A phenylalanine on a helix stands out in this site on a bacterial DNA polymerase beta domain-containing protein, alongside a group of aspartates and a second helix bearing aliphatic side chains. The binder is a nanobody. All structures and binding effects described here are computed predictions, not laboratory measurements.

Target: MATVGIQEQIKEICKKIVNKFHPEKIILFGSYAYGEPNQYSDVDLFVVMPFKGSSLSQVAKIITRTKPDFALDLIVCTPEQLKEKLAIHDRFIQTIVQKGKIAYEAKHD

Starting nanobody: DVQLVESGGGLVQPGGSLRLSCAASESLYMLGRMAWYRQGPGEQRELVAVIRIDGSTKYADSVKGRFTISRDNAKNMVYLLMSNLRPEDTAVYYCNRNEDAPWGQGTQVTVSS

Predicted starting complex, target first:
């Protein structure tokens, strides 16, 4: 019941991220993808995109530019970082990629 | 794997203070939401405090006014300043993003006279 409205907010925030940052991929993970969310659960998004500087700084830029009005937890990696994490079998990243729901994926040439 | 290393625990008298630290091993920890949890003897792990990327915080009722969560983004650190400690605060303290992420070893806080 409460999650129906939040699913639309998730779609909207993903659209804003795509329009402003042009990511390669956005994956929904955590309780809204494979758990049991409630009205107090954070939405968990994993964003793959190129950027300079720290991942924390990039998350802050995304939050500042999209201004979500709900509890959003963001993780951002460059495509290179994602490849490195998968190669070393990072369990957290593997779970996101394997169990998460793809919310957006850009076409590559 | 993600490594979160908690430190700063110890033995302290009632009314004392401690500052716990949480160090993330990599920038993957893209520290959006971070939280402190604790687990007392024979108890389930419980949420103690949350800090979000926008700086907003949330506290369990049992610690409001006594504990302060903070973060240092330049150092990839999250802290829990605990004041006016009570015996019921005795627990292993953990930091994490959420309950789905791997847990560290925690840091023991013991409040005893």
């Amino acid at each position: 019941m409460a999650t129906v409205g939040i699913q639309e907010q998730i779609k909207e925030i993903c659209k804003k991220i795509v329009n402003k940052f042009h990511p390669e991929k956005i994956i929904l993970f955590g309780s809204y993808a494979y758990g049991e969310p409630n009205q107090y659960s954070d939405v968990d998004l994993f964003v793959v995109m190129p950027f300079k500087g720290s991942s924390l700084s990039q998350v802050a830029k995304i939050i500042t530019r999209t201004k979500p009005d709900f509890a959003l937890d963001l993780i951002v990696c460059t495509p290179e970082q994602l490849k490195e994490k998968l190669a070393i079998h990072d369990r957290f990243i593997q779970t996101i990629v394997q169990k998460g729901k793809i919310a957006y994926e850009a076409k590559h040439d | 794997d993600v490594q979160l290393v908690e430190s700063g625990g110890g033995l302290v008298q009632p009314g004392g203070s401690l500052r716990l630290s949480c160090a993330a091993s990599e920038s993957l920890y893209m520290l959006g939401r971070m939280a402190w949890y604790r687990q007392g003897p024979g108890e389930q792990r419980e949420l103690v405090a949350v800090i979000r990327i926008d700086g907003s915080t949330k506290y369990a009722d049992s610690v409001k006014g006594r504990f302060t969560i903070s973060r240092d983004n330049a150092k990839n650190m999250v802290y829990l300043l605990m004041s006016n400690l009570r015996p019921e605060d005795t627990a292993v303290y953990y930091c994490n993003r959420n309950e789905d992420a791997p847990w560290g070893q925690g840091t023991q806080v013991t409040v005893s006279s």

Numbering runs sequentially along each chain, not by an antibody scheme. Each variant makes replacements in the running best, initially the starting nanobody, and is compared with it.

## Variant 1: CDR1

What happens with proline in place of Gly32 and threonine in place of Arg33?

Prediction: Predicted affinity falls sharply. Arg33 originally forms a salt bridge with target Asp42 and a backbone hydrogen bond to target Asp73; the variant cannot be placed reliably. Losing the charge or stiffening the loop could each be responsible.

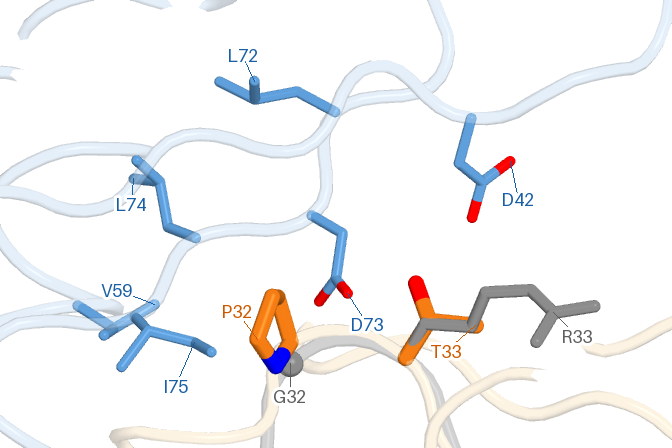
Proline in place of Gly32 and threonine in place of Arg33, overlaid on the earlier pose, with old side chains gray, new ones orange and target residues, including Asp42 and Asp73, blue. In every panel, a dashed line is a polar contact in that particular model; the text follows the consensus of the predictions, so the two can differ.

## Variant 2: CDR1 and CDR3

What about valine in place of Leu31 and glutamate in place of Arg97?

Prediction: This is a poorer predicted binder. Beforehand, Leu31 grazes target Leu56 and Arg97 rests on target Phe92; afterwards, the binding position is uncertain. Glutamate may be unwelcome near the target's aspartates.

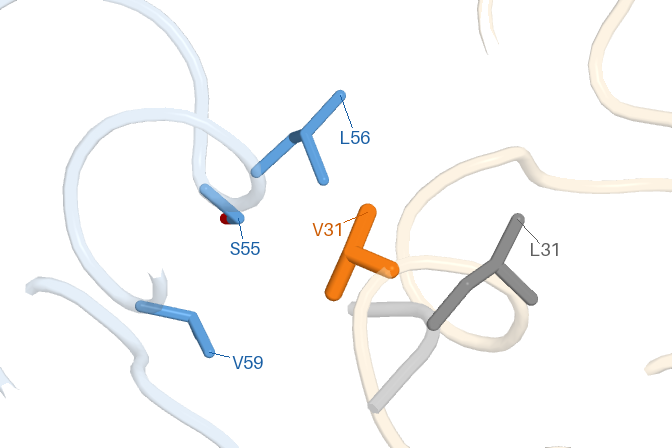
Valine in place of Leu31, with target Ser55, Leu56 and Val59.

## Variant 3: CDR2 and CDR3

How do leucine in place of Arg52 and serine in place of Ala101 fare?

Prediction: Predicted affinity is lower, and no dependable complex emerges. Leucine cannot keep Arg52's salt bridge to target Asp42, plausibly a greater loss than Ala101's faint contact with target Phe92.

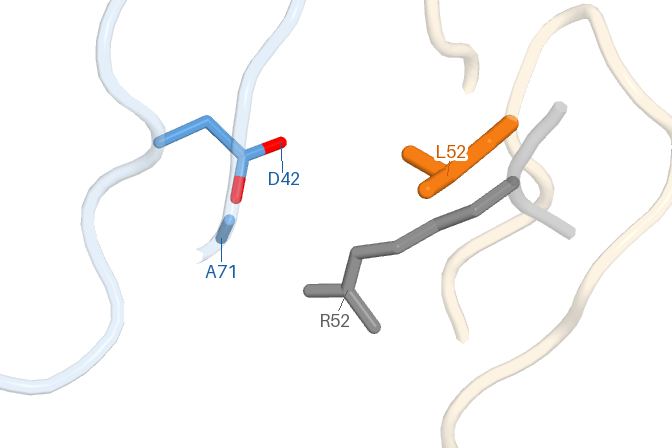
Leucine in place of Arg52, with target Asp42 and Ala71.

## Variant 4: CDR2

Does leucine in place of Ile53 matter?

Prediction: Predicted affinity falls. Ile53 lies against target Leu56 and Val59, whereas the leucine variant has no trustworthy placement. The contacts do not explain why so similar a side chain does worse.

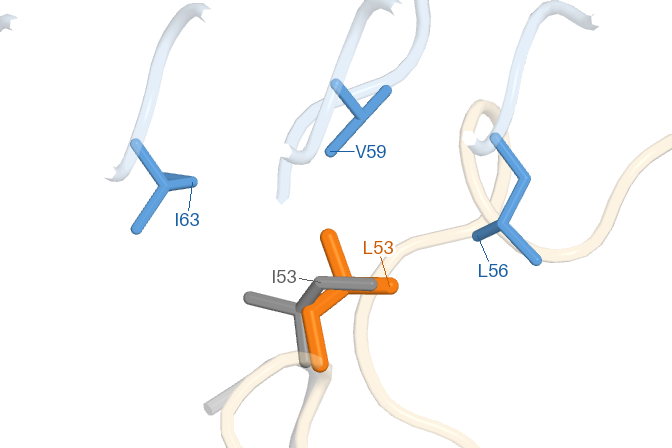
Leucine in place of Ile53, overlaid on the earlier pose beside target Leu56, Val59 and Ile63.

## Variant 5: CDR3

What does histidine in place of Asn98 do?

Prediction: Predicted affinity rises, and His98 is carried forward. Asparagine hardly reaches target Asp44, but histidine hydrogen-bonds to it and packs against target Phe29 and Phe92. A compact polar ring seems to suit this partly acidic, partly aromatic spot. Binder Arg33 also gains a salt bridge to target Asp73.

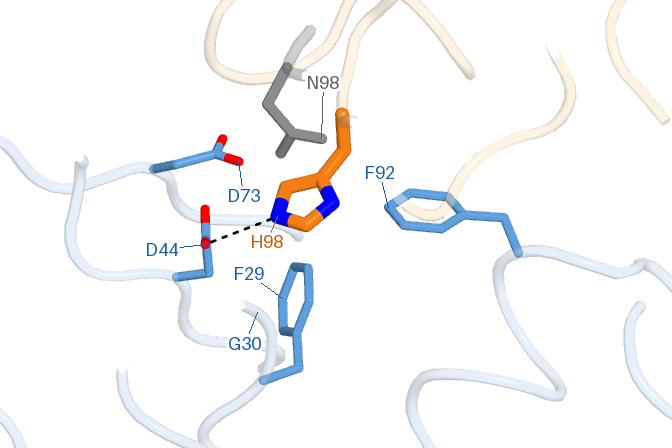
Histidine in place of Asn98, with target Phe29, Asp44 and Phe92.

## Variant 6: CDR3

How does phenylalanine in place of Arg97 fare?

Prediction: It is a much poorer predicted binder. Both side chains lie against target Phe92, so that contact does not explain the drop. Arginine's charge may matter near the target's acidic residues.

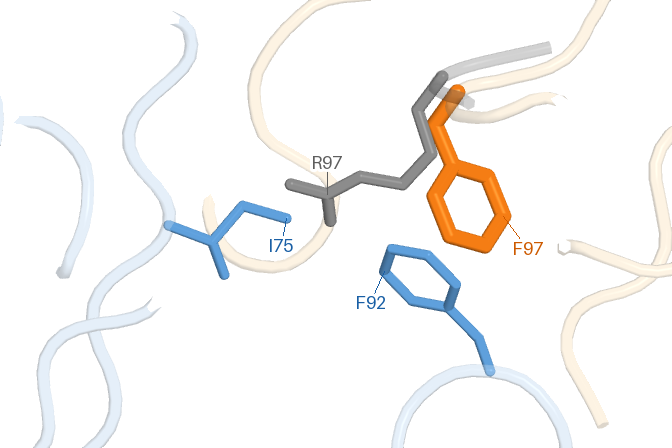
Phenylalanine in place of Arg97, with target Ile75 and Phe92.

## Variant 7: CDR2

What follows from tyrosine in place of Arg52 and valine in place of Ile53?

Prediction: Predicted affinity is about the same, so the running best stays. Tyrosine trades the salt bridge with target Asp42 for a hydrogen bond and packing, while valine still meets target Leu56 and Val59. Each may roughly fill its predecessor's role.

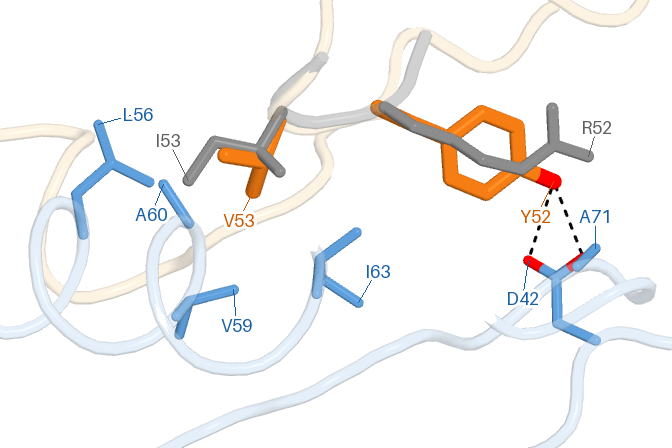
Tyrosine in place of Arg52 and valine in place of Ile53, with target Asp42, Leu56 and Val59.

## Variant 8: CDR1 and CDR3

What about phenylalanine in place of Met30 and tyrosine in place of His98?

Prediction: Predicted affinity falls. Unlike methionine, Phe30 settles against target Ile75, Cys77 and Lys85, and Tyr98 keeps histidine's partners. However, binder Asp100 loses its packing against target Tyr34 and Phe92, suggesting that the larger rings disturb their surroundings.

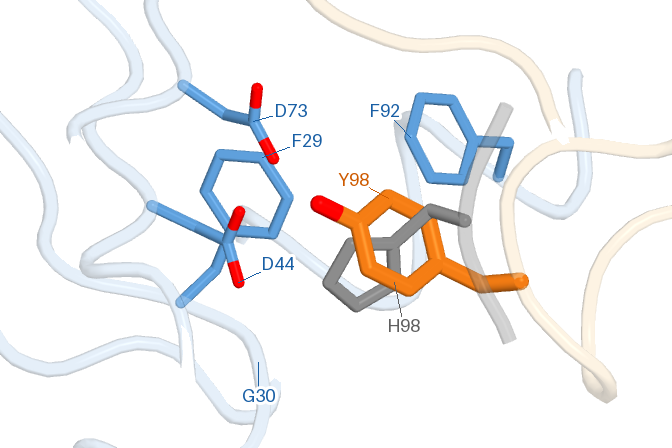
Tyrosine in place of His98, with target Phe29, Asp44 and Phe92.

## Variant 9: CDR1 and CDR2

What happens with tyrosine in place of Leu28 and aspartate in place of Lys58?

Prediction: Predicted affinity is higher, and both replacements are kept. Leu28 has no lasting contact, whereas Tyr28 lies against target Ile75, Lys85, Phe92 and Ile93 and hydrogen-bonds to target Asp90. Its ring appears to fill a largely hydrophobic patch. Asp58 meets target Tyr40, which lysine only brushes, and binder Arg97 gains a salt bridge to target Asp73.

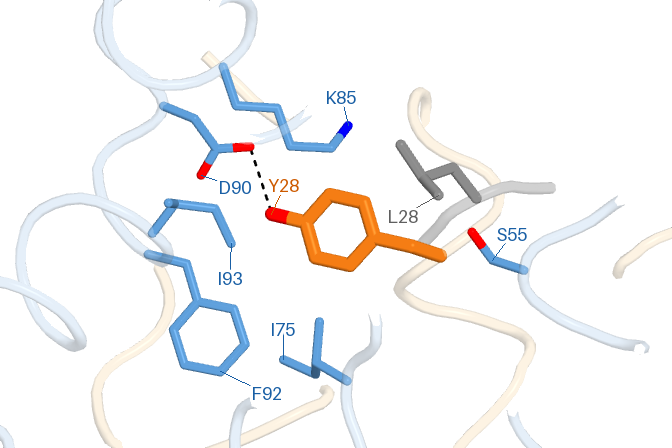
Tyrosine in place of Leu28, with target Ile75, Lys85, Asp90, Phe92 and Ile93.

## Variant 10: CDR1 and CDR2

How do leucine in place of Tyr28 and leucine in place of Ile53 fare?

Prediction: The variant is a poorer predicted binder. Leu28 holds none of the ring's contacts. Position 53 keeps target Val59 and exchanges target Asp73 for Leu56, seemingly the smaller disturbance.

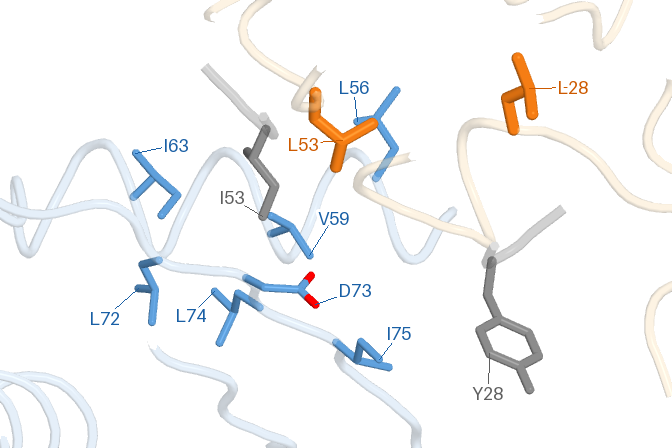
Leucine in place of both Tyr28 and Ile53, with target Leu56, Val59 and Ile75.

## Variant 11: CDR2

What does leucine in place of Ile53 do alone in this running best?

Prediction: Predicted affinity is essentially unchanged, and Ile53 stays. Contact shifts from target Val59 and Asp73 to target Leu56, apparently an even trade. This points to the loss of Tyr28 as the previous variant's problem.

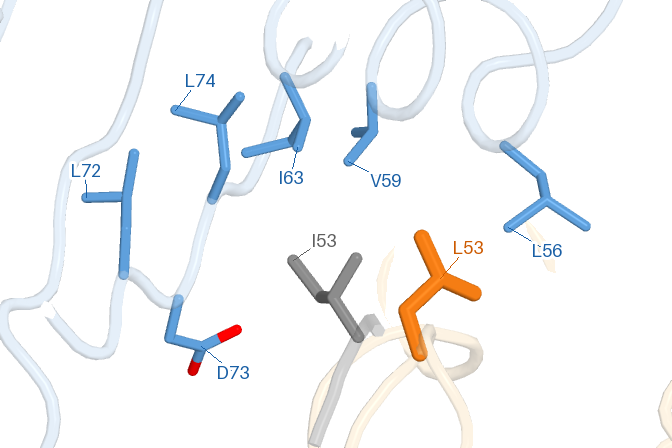
Leucine in place of Ile53, with target Leu56, Val59 and Asp73.

## Variant 12: CDR2

What about lysine in place of Ile53 and phenylalanine in place of Tyr59?

Prediction: Predicted affinity is far lower, with no reliable docking. Lysine puts a charge where isoleucine meets the hydrophobic target Val59, a likely penalty. Tyr59 only skims target Tyr40, but its replacement may also contribute.

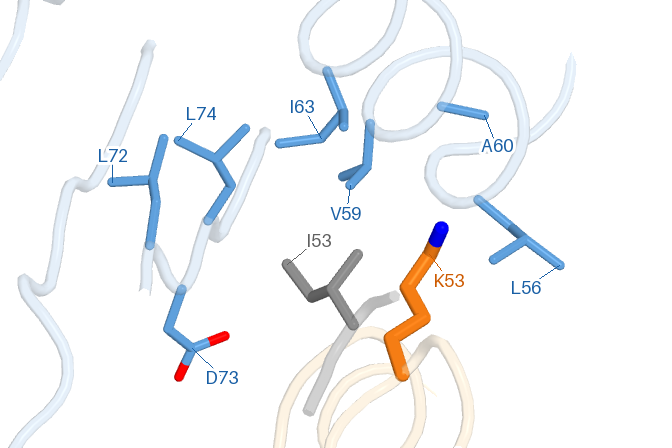
Lysine in place of Ile53, with target Leu56, Val59 and Asp73.

## Variant 13: CDR1 and CDR2

What follows from histidine in place of Arg33 and glycine in place of Arg52?

Prediction: Predicted affinity falls steeply, and the binding position becomes uncertain. In the running best, both arginines form salt bridges with target Asp42 and hydrogen-bond to the backbone of target Tyr40. Neither a mostly neutral histidine nor glycine is likely to sustain that network.

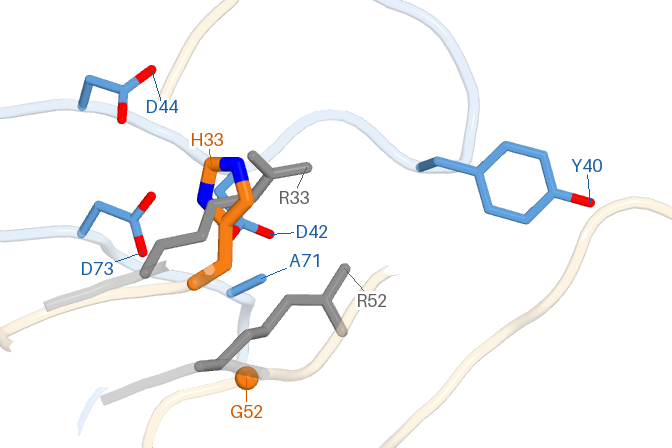
Histidine in place of Arg33 and glycine in place of Arg52, with target Tyr40, Asp42 and Asp73.

## Variant 14: CDR2

How do leucine in place of Ile53 and phenylalanine in place of Asp54 fare?

Prediction: This is a better predicted binder, and both replacements carry forward. Asp54 has no stable partner, but Phe54 reaches target Ala60 and Ile63, while Leu53 covers target Leu56 and Val59. Because Leu53 alone is neutral in this background, the gain probably comes from phenylalanine covering more of the helix's hydrophobic face.

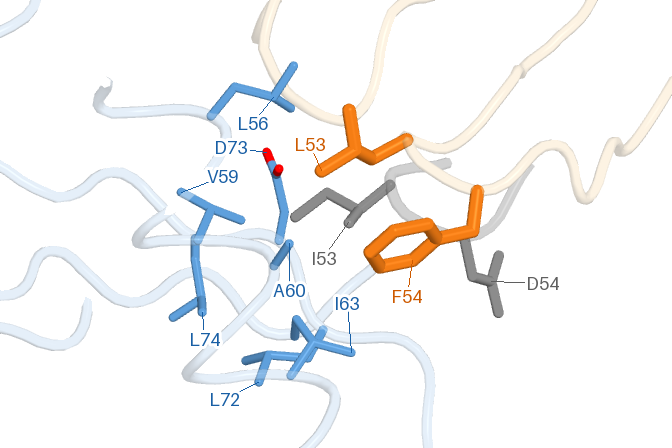
Leucine in place of Ile53 and phenylalanine in place of Asp54, with target Leu56, Val59, Ala60 and Ile63.

## Variant 15: CDR1 and CDR3

What happens with leucine in place of Tyr28 and lysine in place of His98?

Prediction: Predicted affinity is much lower. Position 28 lets go of target Lys85, Asp90 and Ile93. Lys98 forms a salt bridge with target Asp44 but loses target Phe29. The new charge pairing apparently cannot make up for two missing rings.

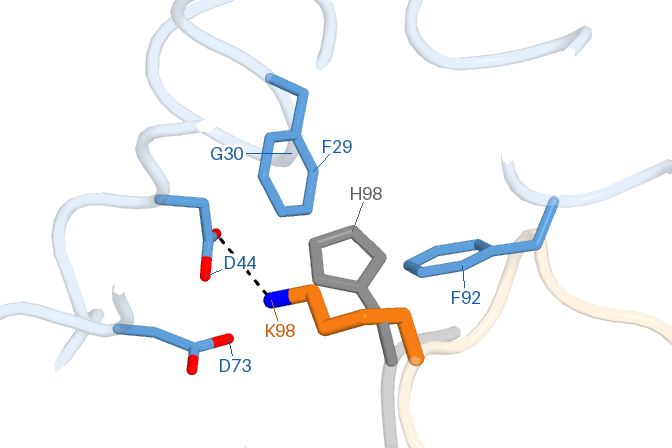
Lysine in place of His98, with target Phe29, Asp44 and Phe92.

## Variant 16: CDR1 and CDR2

What about leucine in place of Tyr28 and glutamate in place of Asp58?

Prediction: The result is a far poorer predicted binder. Tyrosine's contacts vanish again, and Glu58 scarcely meets target Tyr40, against which aspartate rests. Binder Arg33 also loses hydrogen bonds to target Tyr40 and Asp73, so the disruption seems to spread.

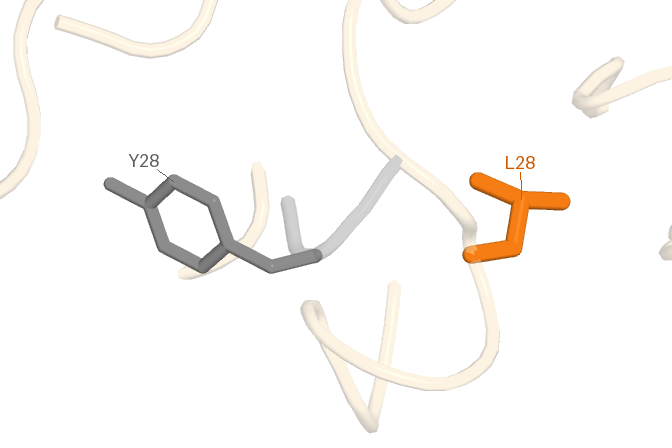
Leucine in place of Tyr28, with the old binder overlaid on the new pose and no target residue near enough to draw.

## Variant 17: CDR3

What does tyrosine in place of Arg97 do?

Prediction: Predicted affinity falls. Tyrosine still touches target Phe92 but gives up arginine's salt bridge to target Asp73, hydrogen bond to the backbone of target Leu74 and packing against target Ile75. As with phenylalanine, a ring seems to do only part of arginine's job.

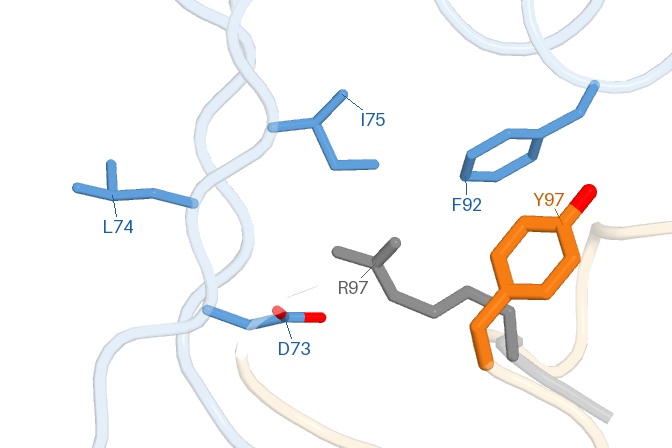
Tyrosine in place of Arg97, with target Asp73, Leu74, Ile75 and Phe92.

## Variant 18: CDR1 and CDR3

What follows from tryptophan in place of Tyr28 and proline in place of Glu99?

Prediction: Predicted affinity rises, and both join the running best. Trp28 gives up target Lys85 and the hydrogen bond to target Asp90, but spans target Ile75, Phe92 and Ile93. Neither residue at position 99 has a steady target partner. Broader hydrophobic contact, a stiffer loop or one less negative charge could each help.

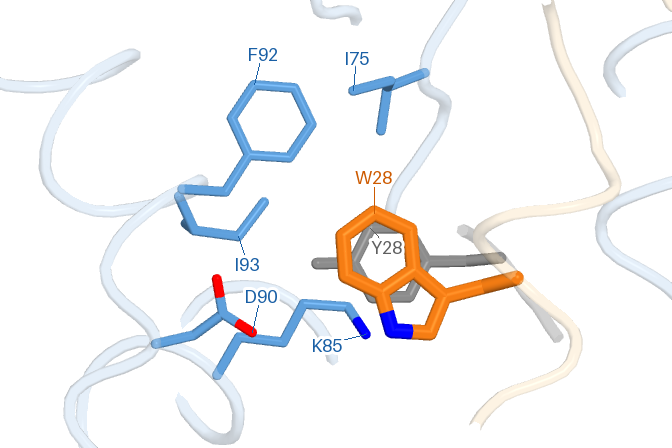
Tryptophan in place of Tyr28, with target Ile75, Phe92 and Ile93.

## Variant 19: CDR1 and CDR2

How do lysine in place of Gly32 and methionine in place of Leu53 fare?

Prediction: Predicted affinity falls sharply. Gly32 only brushes target Asp73, while Lys32 meets target Leu56, and Met53 adds target Val59 and Ala60. Yet binder Trp28 loses target Ile75 and Phe92, so the extra bulk may push CDR1 out of position.

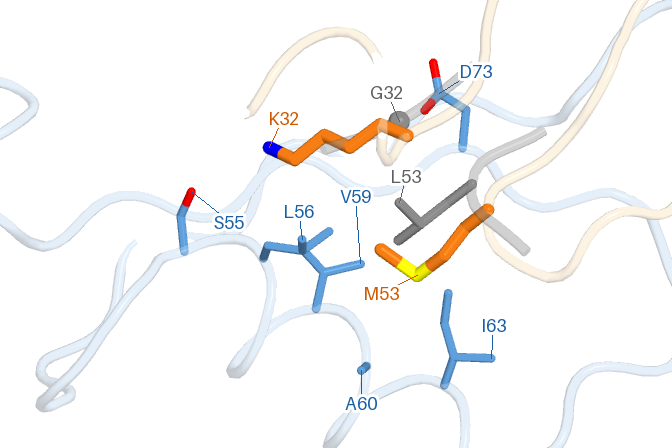
Lysine in place of Gly32 and methionine in place of Leu53, with target Leu56, Val59 and Ala60.

## What the target wants

The overall best is variant 18, a far better predicted binder than the start. It carries Trp28, Leu53, Phe54, Asp58, His98 and Pro99, and its interface is modelled with confidence.

Final nanobody: DVQLVESGGGLVQPGGSLRLSCAASESWYMLGRMAWYRQGPGEQRELVAVIRLFGSTDYADSVKGRFTISRDNAKNMVYLLMSNLRPEDTAVYYCNRHPDAPWGQGTQVTVSS

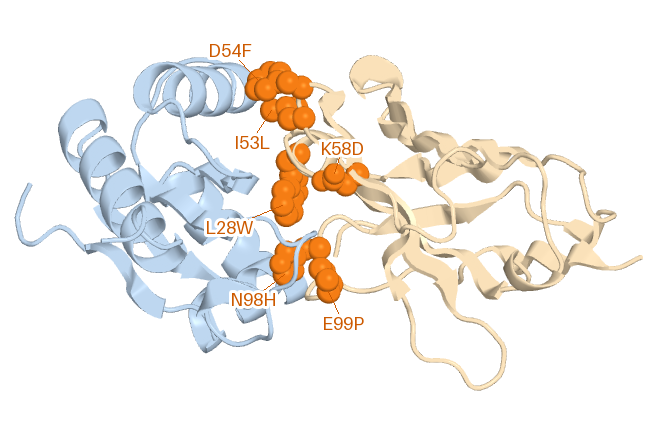
The whole final complex, with the target pale blue, the binder pale orange and side chains that differ from the start as orange spheres.

The predictions favor rings around target Phe92: tryptophan or tyrosine at binder position 28, and histidine at 98, where it also hydrogen-bonds to target Asp44. They favor arginines at binder positions 33, 52 and 97 facing target Asp42 and Asp73, although a hydrogen-bonding tyrosine at 52 appears tolerable. Along the target helix from Leu56 to Ile63, they favor a branched aliphatic residue at binder position 53 and phenylalanine at 54.

The predictions argue against returning to leucine at 28 or putting an aromatic ring at 97. Replacing Gly32, removing Arg33 or placing lysine at 53 or 98 also looks unfavorable, though that evidence comes only from paired replacements.